A nanobody against a nuclear transport factor 2 family protein

The starting design was a 116-residue nanobody, modelled against a helix and the neighbouring strands and loops of a nuclear transport factor 2 family protein from Actinomycetes. All structures and outcomes here were computed rather than measured, so real binding may differ.

Target sequence: MTAASSPDHAAVLAVIHGMYANYMTGNRVGIDEVLADGFTMYDSAHTPLITGFDELNDVRAGRPSADGPPSEVLTEYDVHVSVDDDLAIAAYMLRVDFPDRPGAAPEICRVTAVMRRVDASWRIIHLHEDVLPAEVLAS

Starting nanobody: QVQLVESGGGLVQPGGRLRLSCAASGFTEPIKVVQWYRQSPGTERELVAAIASFNDATDYGDSVKGRFTISRDNAKTTVYLEMNSLKPEDTATYYCSALTVRKRYWGRGTQVTVSS

Here is the predicted structure of the unmutated complex.
Amino acid sequence: MTAASSPDHAAVLAVIHGMYANYMTGNRVGIDEVLADGFTMYDSAHTPLITGFDELNDVRAGRPSADGPPSEVLTEYDVHVSVDDDLAIAAYMLRVDFPDRPGAAPEICRVTAVMRRVDASWRIIHLHEDVLPAEVLAS
Amino acid sequence: QVQLVESGGGLVQPGGRLRLSCAASGFTEPIKVVQWYRQSPGTERELVAAIASFNDATDYGDSVKGRFTISRDNAKTTVYLEMNSLKPEDTATYYCSALTVRKRYWGRGTQVTVSS
């Protein structure tokens, strides 16, 4: 019934959940360890495709939280994972809460992570994250 | 009823060690991240260490990396800060913080003084 029966499926889920845990503590090293060399990313607050670590770090440096750890709480849900040999696709929702800003509405994102297994480790080769507009959530 | 209670502070010589504890009780929703902050008079609170509840992922402020270790007990109700190789600049009030989806909670703090 549940799709959590294979070691690869469980490993993919653990990488995704661990990435958000590392985000919430500010552990950039832990985030970067699960990004493949040459990864690409659509970030919800950055229009162009991010290619590789140099561009990702430029985006990170321009953020309001660049001088300290993020105060956001990130929760993935409705996670669907497909594994085919050394390739995996995870599609899920991501809820972002802002507990240091009382009354701030959460952000709801759709996320697709494409991952490849190298040796025993799954790494993200592409991540796409977009925030849903408030009018879509209200319908 | 939500409480974060810090303990383990005190006076220690340079090069010494201390272990701080943060006991959490009364929470009705999951704690996502526990953090240690510190503050010296006349300064802003500074993040020292953080631990995520899911996988015990950690991070540290640059000034304490390699000297401090954050951890949790098996019951997941107490978070520790092991402080080694303490320096006079580590002197501060240390605060425990817990982050949930709804709000951030603070303890009352415990004093650490590093002095000869």

With each chain numbered sequentially, the binder's CDR2 placed Ala50 on target Thr25, Ala52 on Ala21, and Phe54 on His17 and Gly18. Binder Asp59 lay against target Thr25, Gly26 and Asn27, and binder Thr58 made a backbone hydrogen bond to that asparagine. In CDR1, Lys32 met target Val73 and Val33 met Met24, while framework Leu47 touched target Pro69. In CDR3, Leu99 rested on target Val73 and Pro99, Val101 lay on Asp97, and Arg104 formed a salt bridge with Asp100. Each new design was compared with the reference, meaning the best design so far.

The binder was first changed by D59Y, and predicted binding was impaired. In CDR2, the tyrosine kept contact with target Thr25 and Gly26 but exchanged Asn27 for Pro69. A short polar side chain probably suited the loop around that asparagine better than a large ring did.

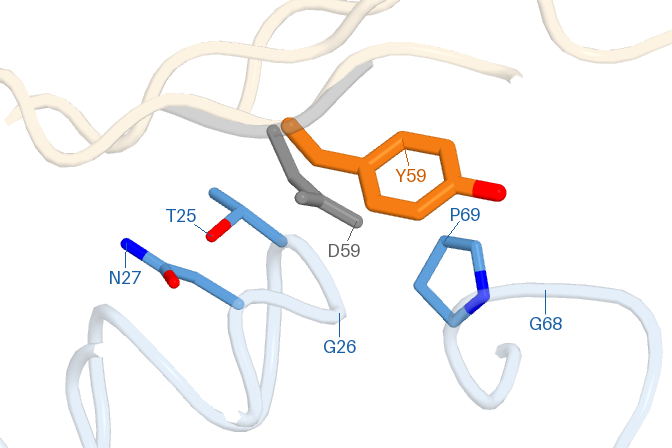
D59Y is shown with the old side chain in gray, the new one in orange, and target Thr25, Gly26, Asn27, Gly68 and Pro69 in blue. The close-ups each come from a single predicted structure, whose polar contacts are dashed; the text counts only contacts that most of the models share.

The binder was altered by A50V, which loosened its modelled grip. Valine still touched target Thr25, as alanine had, but binder Asp59 lost contact with target Gly26. The extra methyl groups may have held this part of CDR2 away from the end of the helix.

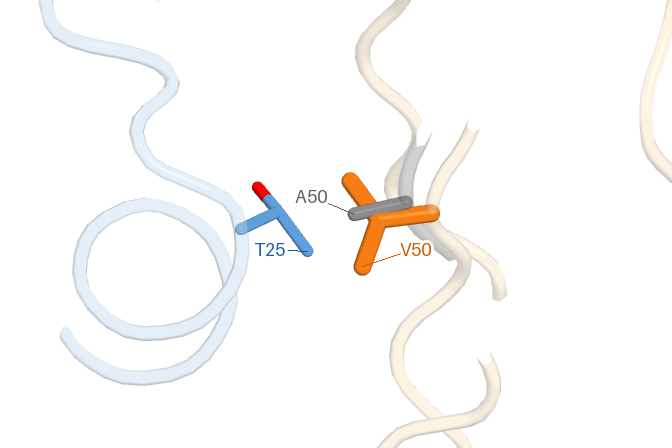
A50V is shown beside target Thr25.

Introducing A57Q left expected binding about the same. This CDR2 alanine had only grazed target Asn22 and Thr25. Glutamine reached target Ala21, as binder Phe54 now did too, but the cost of confining a flexible, polar side chain may have offset the added contact. The replacement was not kept.

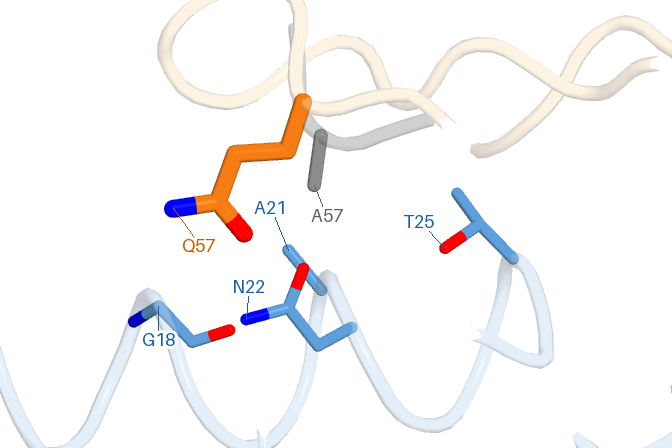
A57Q is shown with target Gly18, Ala21, Asn22 and Thr25.

The replacement K103E had essentially no net effect on predicted binding. Lysine and glutamate alike only brushed target Pro99, so the charge at this CDR3 position seemed to matter little. The starting design remained the reference.

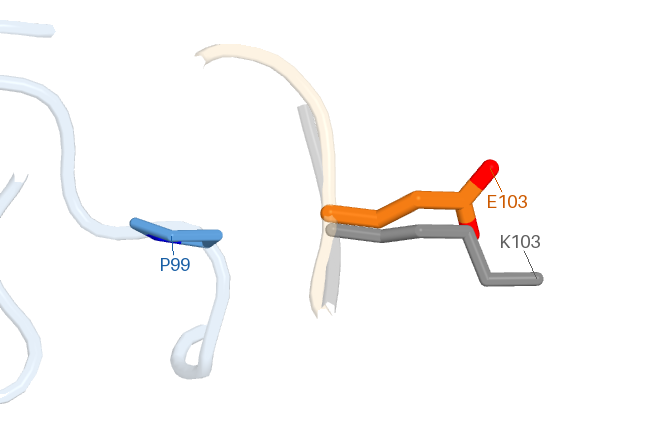
K103E is shown near target Pro99.

With A50H, the binder's computed grip was greatly loosened. Alanine had fitted against target Thr25, whereas the histidine design could not be placed on the target reliably. Together with the valine result, this suggested that the space had room for only a small side chain.

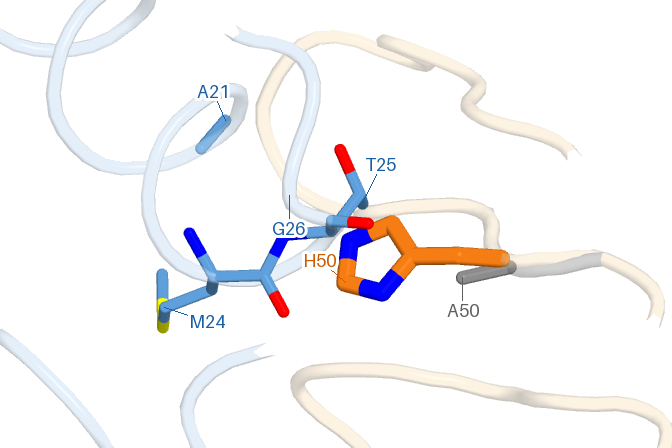
A50H is laid onto the earlier design's pose, with target Ala21, Met24, Thr25 and Gly26.

Introducing V101Y sharply lowered predicted binding. The CDR3 valine had rested against Asp97 on a target strand. The tyrosine design gave no trustworthy arrangement from which to read new contacts, but its ring may have been too large for the site.

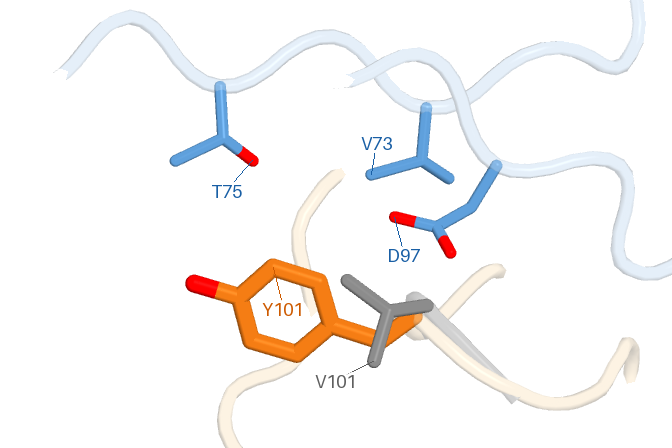
V101Y is shown with target Val73, Thr75 and Asp97.

The binder was changed by T100Q, and its modelled binding suffered. Both threonine and glutamine at this CDR3 position made only glancing contact with target Val73 and Pro99, so the contacts did not explain the loss.

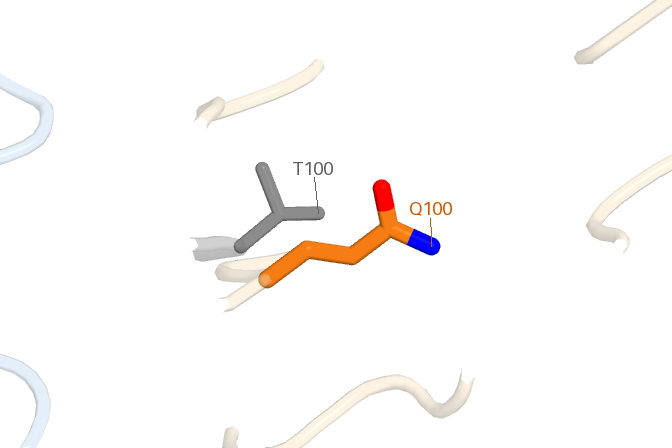
T100Q is shown with no target residue close enough to be drawn.

Altering the binder by A57V tightened its predicted grip. Where alanine had skimmed target Asn22 and Thr25, valine settled against Ala21 and Asn22, and binder Phe54 also gained contact with target Ala21. A compact nonpolar group probably covered this helix face at less cost than glutamine had. This design became the reference.

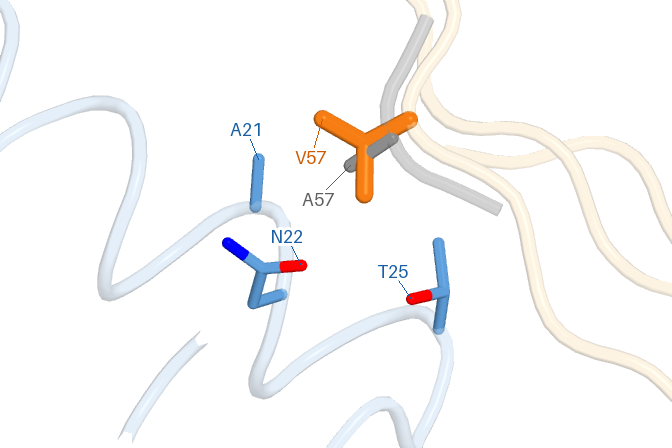
A57V is shown with target Ala21, Asn22 and Thr25.

Introducing V57G into the new reference greatly lowered expected binding. Glycine gave up valine's hold on target Ala21 and Asn22, keeping only faint contact with Asn22 and Thr25. A contact between binder Tyr37 and target Pro69 also disappeared. Removing the side chain probably uncovered the helix and may have made CDR2 more mobile.

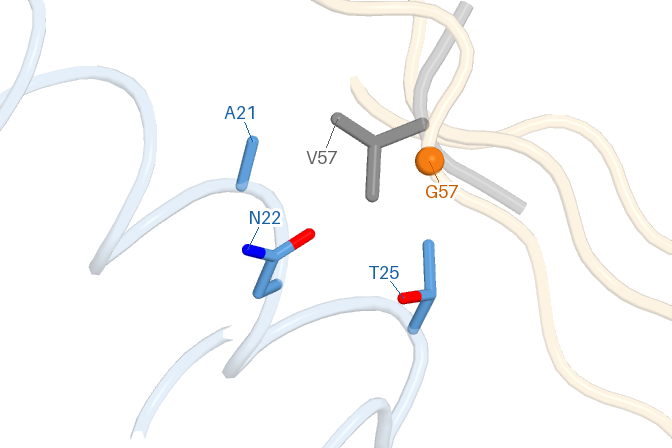
V57G is shown with target Ala21, Asn22 and Thr25.

The replacement F54E impaired computed binding. The CDR2 phenylalanine had spanned target His17, Gly18 and Ala21, while glutamate touched only His17 and formed a hydrogen bond to it. That bond apparently did not repay the lost nonpolar contact, perhaps because a carboxylate is already well satisfied by water.

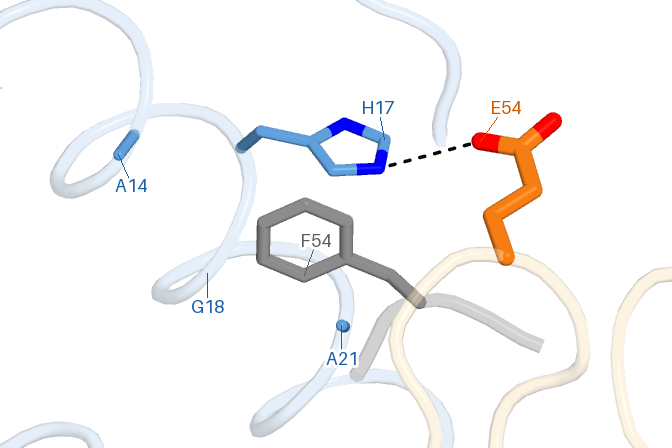
F54E is shown with target Ala14, His17, Gly18 and Ala21.

The binder was altered by I51W, and its modelled grip became far looser. Neither side chain had more than marginal contact with target Thr25, so the interface offered no explanation. This CDR2 position usually points into a nanobody's own fold, which tryptophan may have disturbed.

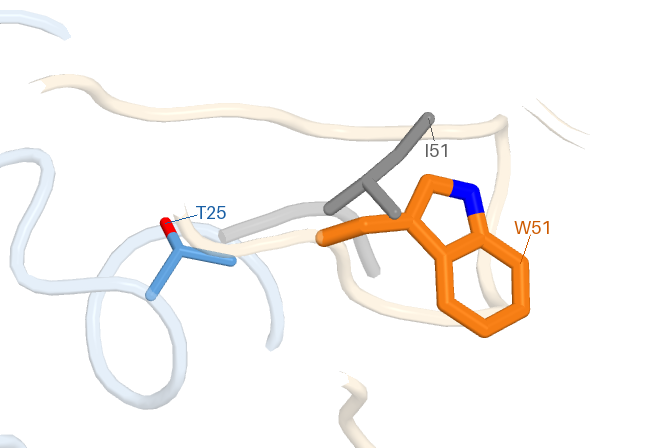
I51W is shown near target Thr25.

Introducing K103L left predicted binding largely intact. Like lysine, leucine scarcely reached target Pro99, and binder Leu99 lost a contact with target Ser71 at no evident cost. Position 103 had thus accepted positive, negative and nonpolar side chains, as a peripheral site often does. The Val57 design stayed the reference.

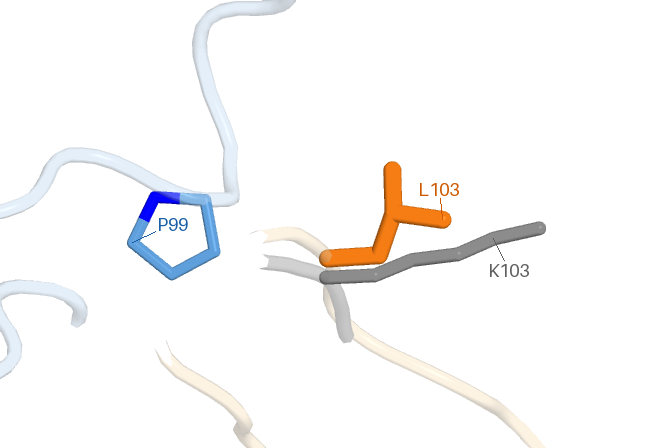
K103L is shown near target Pro99.

The binder was changed by V57Y, and predicted binding was enhanced. Tyrosine retained valine's contacts with target Ala21 and Asn22 and extended to Gly18. Because glycine has no side chain, it leaves an open patch on a helix where a ring can lie close. That fit seemed to outweigh the loss of the backbone hydrogen bond from binder Thr58 to target Asn27, and the Tyr57 design became the reference.

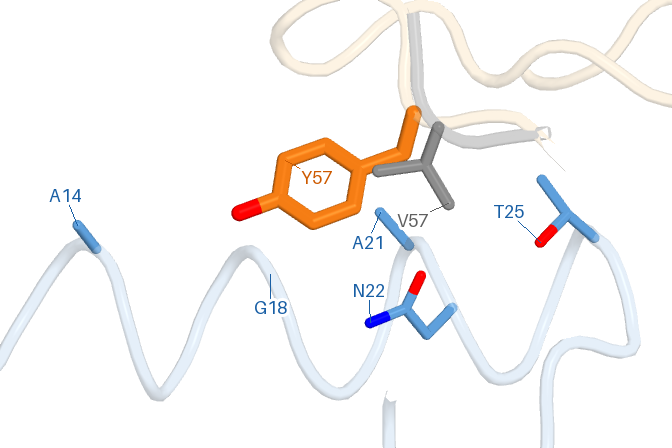
V57Y is shown with target Ala14, Gly18, Ala21, Asn22 and Thr25.

With F54L, the binder's expected grip was much weakened. Leucine kept phenylalanine's contacts with target His17 and Ala21 but lost Gly18. Nonpolar character alone therefore seemed insufficient, and the broad, flat shape of the ring probably mattered.

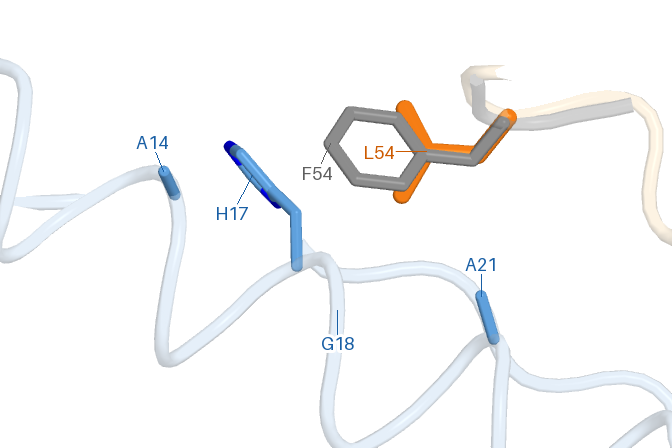
F54L is shown with target Ala14, His17, Gly18 and Ala21.

Introducing F54A steeply lowered modelled binding. Of the target patch formed by His17, Gly18 and Ala21, alanine retained only a light touch on Ala21. A methyl group was presumably too short to cover the surface that the ring had occupied.

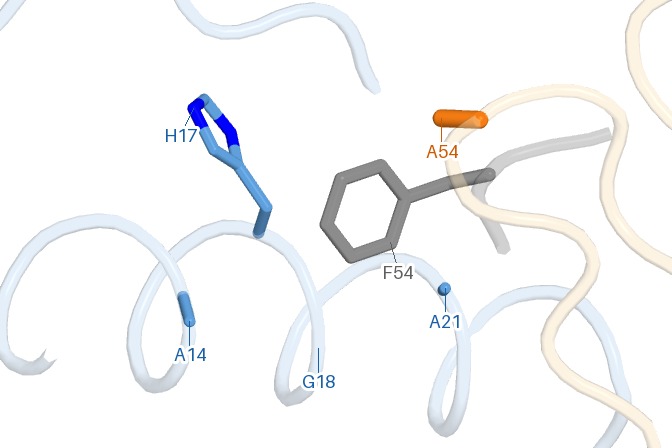
F54A is shown with target Ala14, His17, Gly18 and Ala21.

The replacement Y57N severely impaired predicted binding. Asparagine made a hydrogen bond to target Asn22 but gave up tyrosine's close fit over Gly18, Ala21 and Asn22. Binder Asp59 also lost a hydrogen bond to the backbone of target Asn27. As at binder position 54, a polar bond appeared to be a poor exchange for covering the helix.

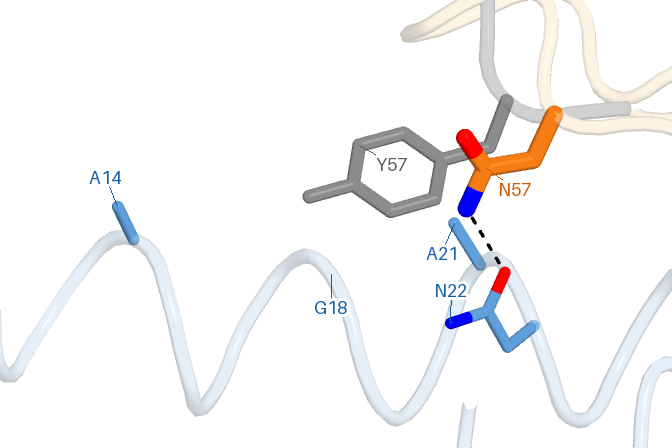
Y57N is shown with target Ala14, Gly18, Ala21 and Asn22.

The binder was altered by R104I, which greatly loosened its computed grip. In the reference, this CDR3 arginine lay against target Asp100, formed a salt bridge with it, and donated a hydrogen bond to the backbone of target Pro70. An isoleucine side chain can supply neither polar interaction, which may explain why no dependable model of the complex emerged.

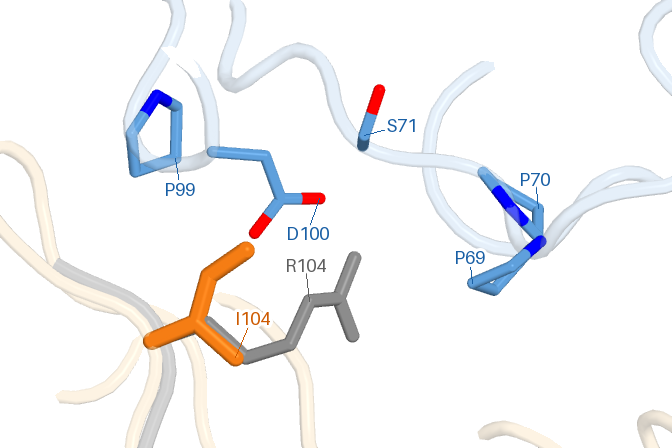
R104I is laid onto the earlier design's pose, with target Pro69, Pro70, Ser71, Pro99 and Asp100.

Introducing V101F lowered expected binding by a wide margin. Valine had sat against target Asp97, but with phenylalanine the binder's placement became uncertain. Since tyrosine had behaved similarly, the likely problem was the bulk of the ring rather than the hydroxyl group.

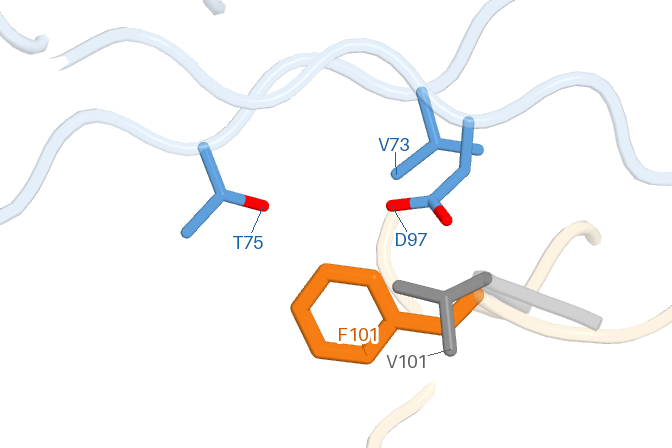
V101F is shown with target Val73, Thr75 and Asp97.

The best design overall differed from the start only by A57Y, reached by way of valine. It was predicted to bind far better than the starting design, and its interface was modelled with confidence.

Final nanobody: QVQLVESGGGLVQPGGRLRLSCAASGFTEPIKVVQWYRQSPGTERELVAAIASFNDYTDYGDSVKGRFTISRDNAKTTVYLEMNSLKPEDTATYYCSALTVRKRYWGRGTQVTVSS

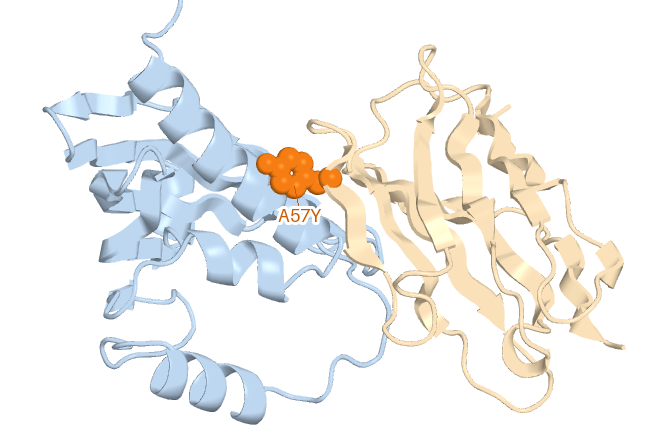
The whole final complex is shown with the target in pale blue, the binder in pale orange, and the A57Y side chain as orange spheres.

For this target, the predictions favored covering the helix from His17 to Asn22 with aromatic side chains, namely binder Phe54 and Tyr57. They favored a small alanine at binder position 50 against target Thr25, and a short polar aspartate at 59 beside target Asn27. In CDR3 they favored a compact valine at 101 against target Asp97, and an arginine at 104 to reach both target Asp100 and the Pro70 backbone. Binder Lys32, Val33, Gln35, Tyr37, Leu47, Ala52 and Leu99 completed the final interface but were never varied, while position 103 tolerated both replacements tried.

The changes to avoid, according to the predictions, were extra bulk at binder position 50, aromatic rings at 59 or 101, smaller or nonaromatic polar side chains at 54 and 57, and loss of the arginine at 104. The predictions also favored leaving binder Ile51 and Thr100 in place, even though both made little contact with the target.